Scientist: A tryptophan sits in a loop at this site, flanked by charged residues. The target is an AAA family ATPase from Fervidicoccus fontis: MSKMKKIFIITGTPGTGKTTILKNLEKELKENALMIDAGELAIKEDLIFAYDCLRKSLVIDIEALKEEINKIIELASEDLIVISSHYPCIADKNKVERVIVLRTSPEKLYDRLKNRGWEKRKIEENIDSEELSVILLEAKSCYGNKVIEINTDDDIATTMKKIFEALL

Our starting minibinder has 75 residues: SRFRVFTPDDLTPEEMKEIVLRRLERLIAEAEGDPERVAELTRELEAVRNGEISGIVHPGNRRAADEFEAFLRQQ

Here is the predicted structure of the unmutated complex.
């Protein structure tokens, strides 16, 4: 009744491991947590407004996505909610317990995006964004001291230990 | 900006384009009875199919459309 839901956001530049981490959390927590992939939600809820043929990317309405996420949070029965999102400012800050910004070294990020088949220019744009800490700074602007960083250079088992410690 | 660029991990450029085409097709169906709106949306659908640089779906209301066009100019 007075029990508060715990909402966590996992964010970061493409290639830092958001999707893999969310899938591993889903396996471990099962019905004890609600997992929200914000990108999948945007597609499912018709929040895609354009295809950017220059960047070979979708264009999403981030404010509509934030509204949809906040609605899901209000209706959820689960006590733990984990949201994976490229862009951190997708939920009301007063509802969010902690924001985890994933960080990956430029060399590993390059390799991961190359293995995804991304073209060199797109890879370089995202390496630049990561080196400039764009997502970290954006997360701090919305959530202040709720933001922590977790490095994902190590294997998935090591990374998941850090993630579970942050959820405590 | 209200609009952000996003690349799903598991979608090809063709699959992403198809998402936008399907949305345009639904909007055309919903605009039944408004021939000017249907014609407008059909032009956008054809632009996207032809791979044009500006083949981007415009939102359905003026304020959102203006914000989106401002976003495009910044890109």
């Amino acid at each position: 009744m007075s029990k508060m839901k715990k909402i966590f956001i996992i964010t970061g530049t493409p290639g830092t491991g958001k999707t893999t981490i969310l899938k591993n959390l889903e396996k471990e927590l099962k019905e004890n947590a609600l997992m929200i992939d914000a990108g999948e939600l945007a597609i499912k809820e018709d929040l895609i407004f354009a295809y950017d043929c220059l960047r070979k990317s979708l264009v999403i309405d981030i404010e509509a996505l934030k509204e949809e996420i906040n609605k899901i949070i209000e209706l959820a029965s689960e006590d733990l909610i984990v949201i994976s999102s490229h862009y951190p400012c997708i939920a009301d800050k007063n509802k969010v317990e902690r924001v985890i910004v994933l960080r990956t070294s430029p060399e590993k990020l390059y390799d991961r995006l190359k293995n995804r088949g991304w073209e060199k220019r797109k890879i370089e744009e995202n390496i630049d964004s990561e080196e400039l800490s764009v997502i970290l700074l954006e997360a701090k602007s919305c959530y202040g001291n709720k933001v922590i960083e977790i490095n994902t250079d190590d294997d998935i088992a090591t990374t998941m230990k850090k993630i579970f410690e942050a959820l405590l | 900006s209200r609009f952000r660029v996003f690349t799903p991990d598991d979608l090809t450029p063709e699959e992403m384009k198809e998402i936008v085409l399907r949305r345009l097709e639904r909007l055309i169906a919903e605009a039944e009875g408004d021939p000017e709106r249907v014609a407008e949306l059909t032009r956008e659908l054809e632009a996207v199919r032809n791979g044009e640089i500006s083949g981007i779906v415009h939102p359905g209301n003026r304020r959102a459309a203006d914000e989106f066009e401002a976003f495009l100019r910044q890109q």

Colleague: All the structures and binding effects we discuss are computed, not measured in a laboratory.

Scientist: What happens to binding with I to G at position 53 and H to N at position 58?

Colleague: It likely goes up, making this the running best. Neither loop position makes much contact before or after, but binder S54 gains a backbone hydrogen bond to target Y51, and binder I56 settles against target F49. Glycine's flexibility may help, though the replacements aren't tested separately.

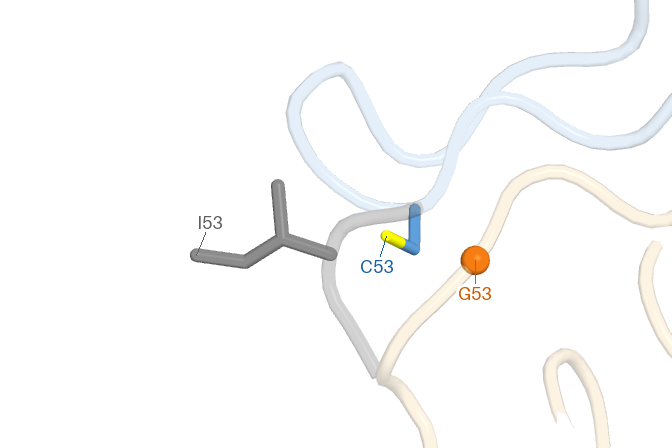
I to G at position 53 near target C53, with the old binder laid onto the new pose, the old side chain gray, the new orange and the target blue. Each close-up shows one of several predicted models, with close polar atoms joined by dashes; a bond that most other predictions lack is treated as absent in the text.

Scientist: Which direction does binding take with F to L at position 3, R to N at 4 and F to M at 6?

Colleague: Sharply downward, in the prediction. On the binder's first strand, L3 keeps the old contacts, but N4 loses the salt bridge to target E138, and M6 loses packing against target G39, I43 and L58. Their backbone hydrogen bonds survive, suggesting that strand pairing alone isn't enough.

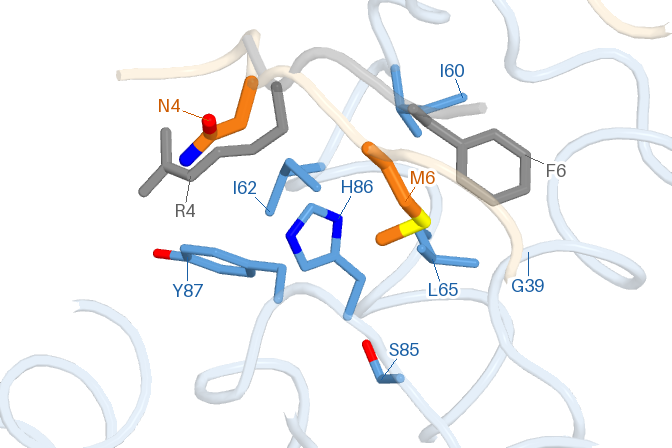
The replacements at positions 4 and 6, with target G39, I60, I62 and Y87.

Scientist: How do you rate R to Y at position 4 alone?

Colleague: Harmful, most likely. Tyrosine keeps the strand pairing and adds packing and a hydrogen bond to target H86, but loses the E138 salt bridge. Asparagine loses it too, so a long, positive side chain seems to suit this spot.

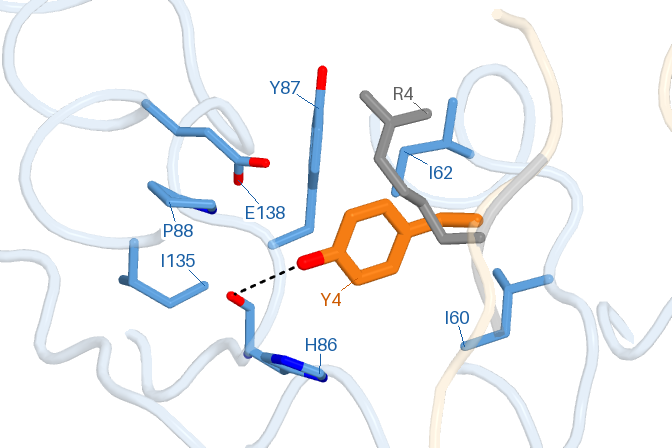
R to Y at position 4, with target H86, Y87 and E138.

Scientist: Do T to D at position 7, P to L at 13 and S to Y at 54 give better affinity than the running best?

Colleague: Yes, better predicted affinity, and all three carry forward. In the loop after the strand, D7 turns threonine's hydrogen bond with target K122 into a salt bridge. Helical L13 reaches beyond target K56 to W118, that tryptophan, and K122. On the second strand, Y54 trades a backbone bond with target Y51 for packing and a hydrogen bond with D52. Any of them could contribute.

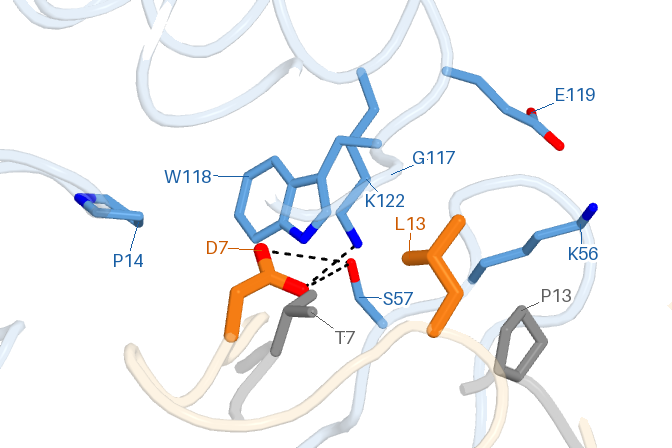
The replacements at positions 7 and 13, with target K56, S57, W118 and K122.

Scientist: Does F to W at position 71 make the binder less effective?

Colleague: No, about equally effective in the model, so we keep F71. Either ring rests on target V59 from the binder's last helix, and the extra bulk apparently adds little.

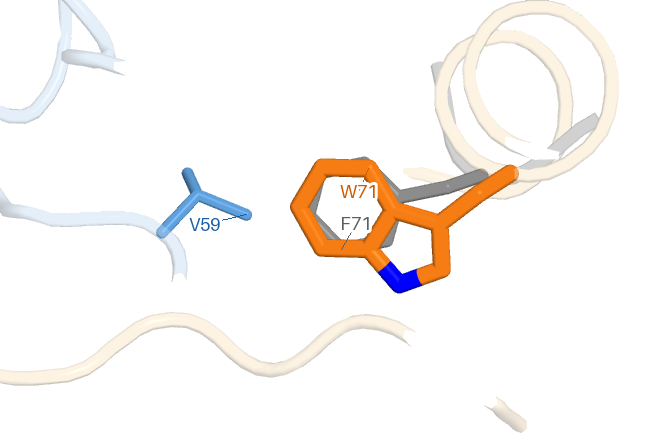
F to W at position 71, beside target V59.

Scientist: Do F to K at position 3 and V to P at 48 cost us anything?

Colleague: Yes, a large predicted loss, with no reliable pose from which to read new contacts. Binder F3 lies against target F49, V59 and D61, and binder V48 against Y51. Lysine may put charge on a greasy patch, while proline may disrupt the second helix.

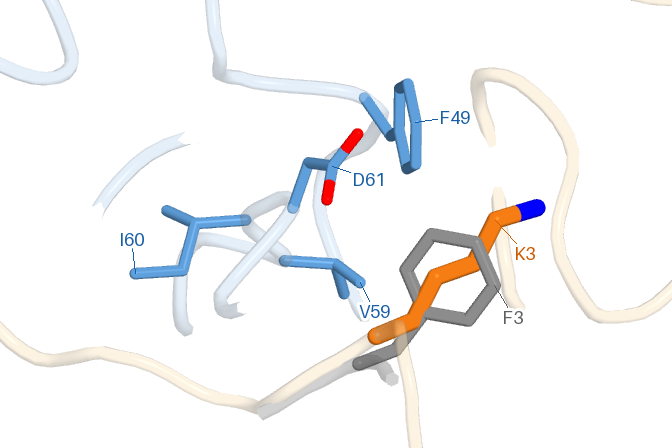
F to K at position 3, with target F49, V59 and D61.

Scientist: What happens with D to N at position 7, D to A at 9 and Y to E at 54?

Colleague: Binding likely drops steeply. N7 loses the salt bridge to target K122, A9 loses those to K18 and R116, and E54 brings negative charge close to target D52. The charges appear less well matched in all three places.

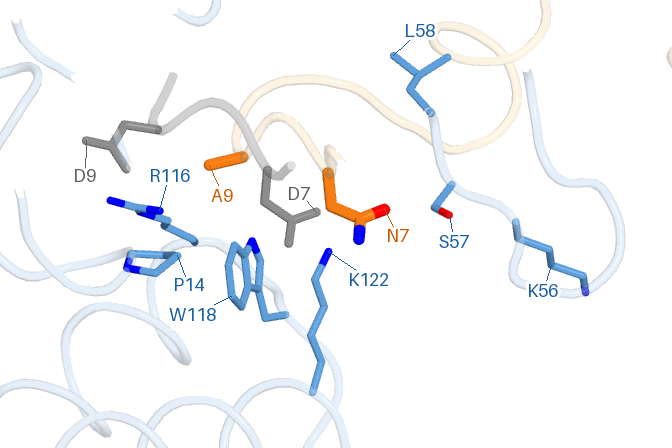
The replacements at positions 7 and 9, with target S57, R116, W118 and K122.

Scientist: Which way does binding move with just D to S at position 7?

Colleague: No real change is predicted, and D7 stays. Like the original threonine, serine hydrogen-bonds to target S57 and K122 and touches W118. Those bonds may be enough without a charge.

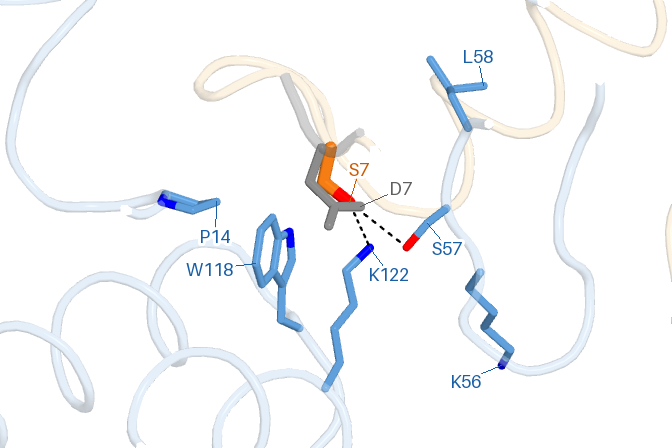
D to S at position 7, with target S57, W118 and K122.

Scientist: How would you rate L to M at position 11?

Colleague: Neutral, most likely, so L11 remains. This loop leucine only grazes target I43 and W118. Methionine gains a backbone hydrogen bond to W118, but binder D9 loses one to target R116, perhaps an even trade.

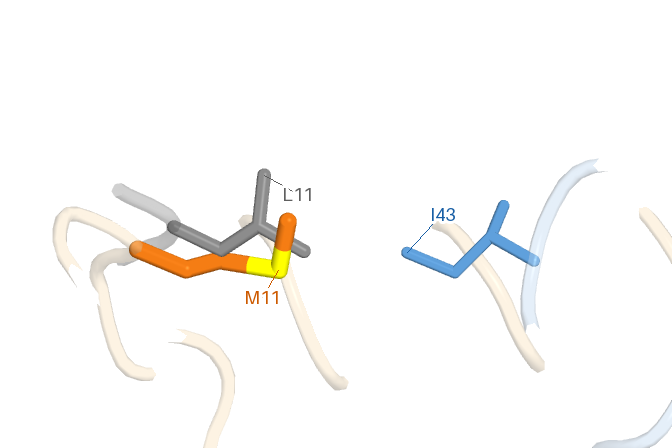
L to M at position 11, near target I43.

Scientist: Do F to R at position 3, F to H at 6 and G to L at 51 improve affinity?

Colleague: No, predicted affinity is far poorer, and the pose is too uncertain to interpret. Binder F3 and F6, which covers target G39, L58, I60 and H86, both turn polar, plausibly spoiling their packing. The loop glycine, which only brushes target C53, may also matter for the fold.

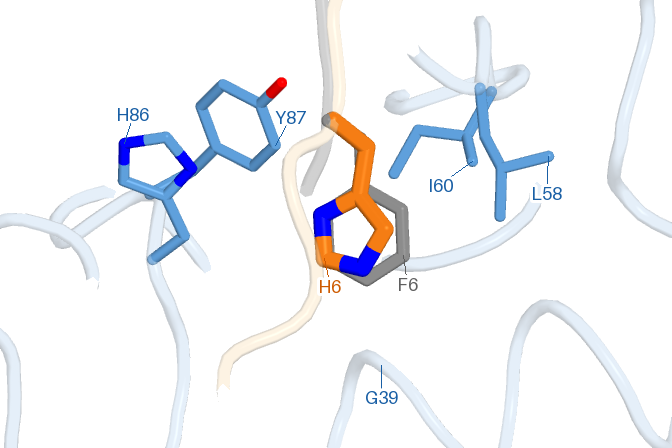
F to H at position 6, with target G39, L58, I60 and H86.

Scientist: Is the binder less effective with F to Y at position 3, D to G at 7 and D to E at 9?

Colleague: Yes, much less, by prediction. Y3 still covers target F49 and V59, and E9 keeps the salt bridges to K18 and R116. G7, however, loses the bonds to target S57 and K122 and loosens from W118. That is the clearest loss, though it can't be blamed alone.

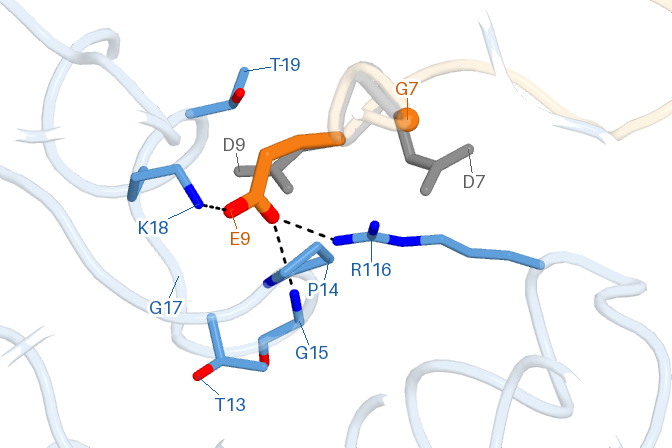
The replacements at positions 7 and 9, with target P14, K18, T19 and R116.

Scientist: Does F to L at position 71 cost anything?

Colleague: No, modelled binding holds, and we keep F71. Leucine loses steady contact with target V59, but binder F68 now touches it, possibly compensating.

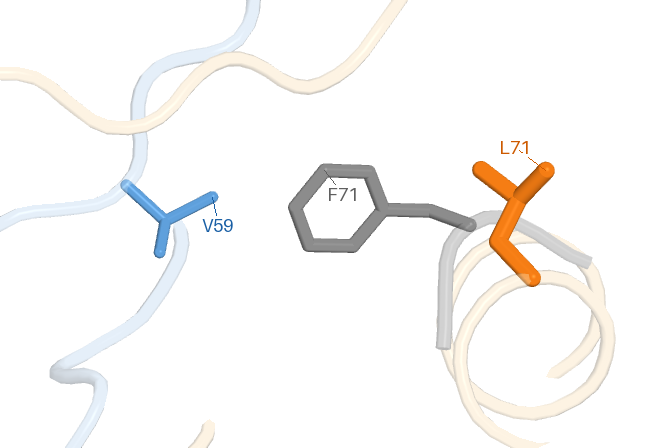
F to L at position 71, near target V59.

Scientist: What happens with D to L at position 7, L to F at 11 and F to M at 71?

Colleague: Binding likely goes down. L7 packs widely and F11 reaches target I43, while M71 leaves V59. Leucine can't make aspartate's side-chain bonds to target S57 and K122, so the added packing may not repay the lost polar contacts.

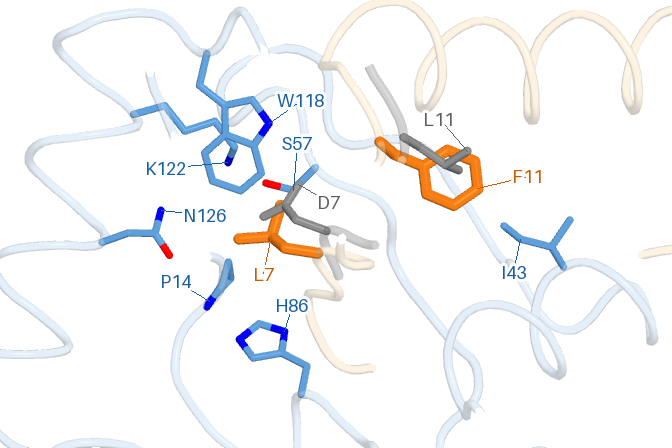
The replacements at positions 7 and 11, with target I43, S57, W118 and K122.

Scientist: Which direction does binding take with L to K at position 27?

Colleague: Sharply upward, in the prediction, giving a new running best. Leucine on the first helix has no lasting target contact, whereas lysine forms a salt bridge with target D46. That pairing probably drives the gain, though binder F6 also shifts from target L58 toward A38 and Y87.

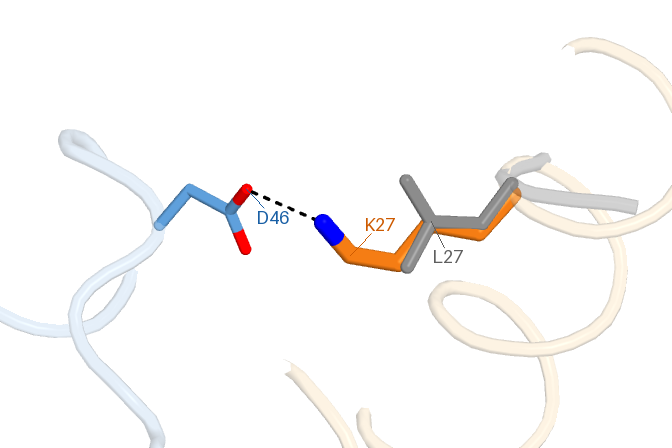
L to K at position 27, beside target D46.

Scientist: How do you rate F to S at position 3 with V to T at 48?

Colleague: Very harmful, most likely. S3 still touches target F49 but loses V59 and D61, and T48 slips away from target Y51. Both replacements remove hydrophobic surface, which may explain it.

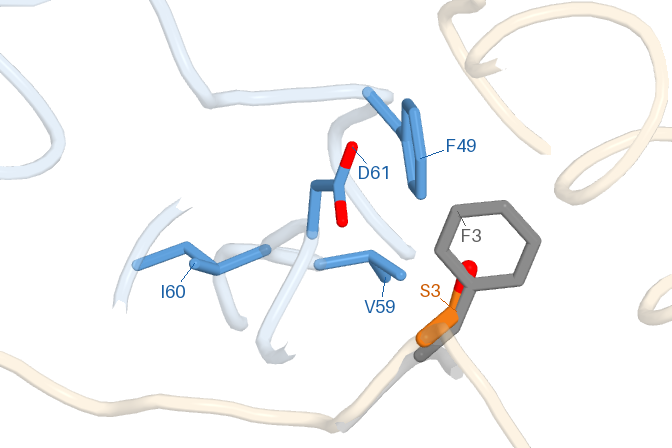
F to S at position 3, with target F49, V59 and D61.

Scientist: Which design is best overall?

Colleague: The one carrying G53, N58, D7, L13, Y54 and K27, predicted to bind far better than the start, with a confidently modelled interface: SRFRVFDPDDLTLEEMKEIVLRRLERKIAEAEGDPERVAELTRELEAVRNGEGYGIVNPGNRRAADEFEAFLRQQ

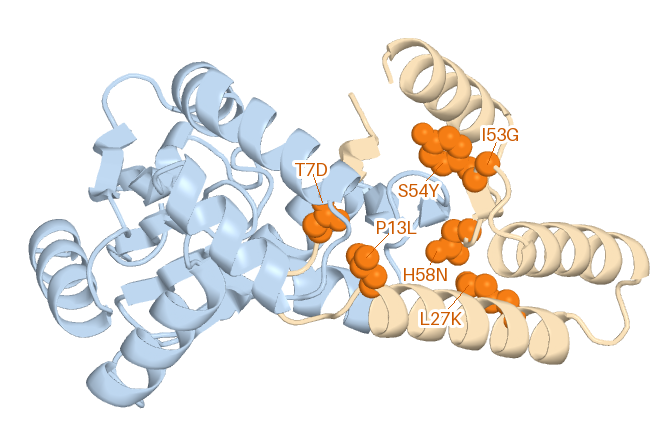
The final complex, with the target pale blue, the binder pale orange and side chains that differ from the start as orange spheres.

Scientist: So what does this target want?

Colleague: The predictions favor a binder strand paired with target L58, I60 and I62, carrying R4 toward E138 and phenylalanines at 3 and 6, although those rings are only ever changed alongside other residues. The following loop does best with a small hydrogen-bonding residue at 7 for target S57 and K122, and an acid at 9 for K18 and R116. Lysine at 27, facing target D46, is the clearest single gain. The best design also sets L13 against target W118 and runs a second strand along F49 to D52, while 11 and 71 tolerate the hydrophobic swaps tried alone.

The predictions argue against losing the charge at 4 and, less certainly, against polar residues at 3, 6 or 48, glycine or leucine at 7, and an acid facing target D52.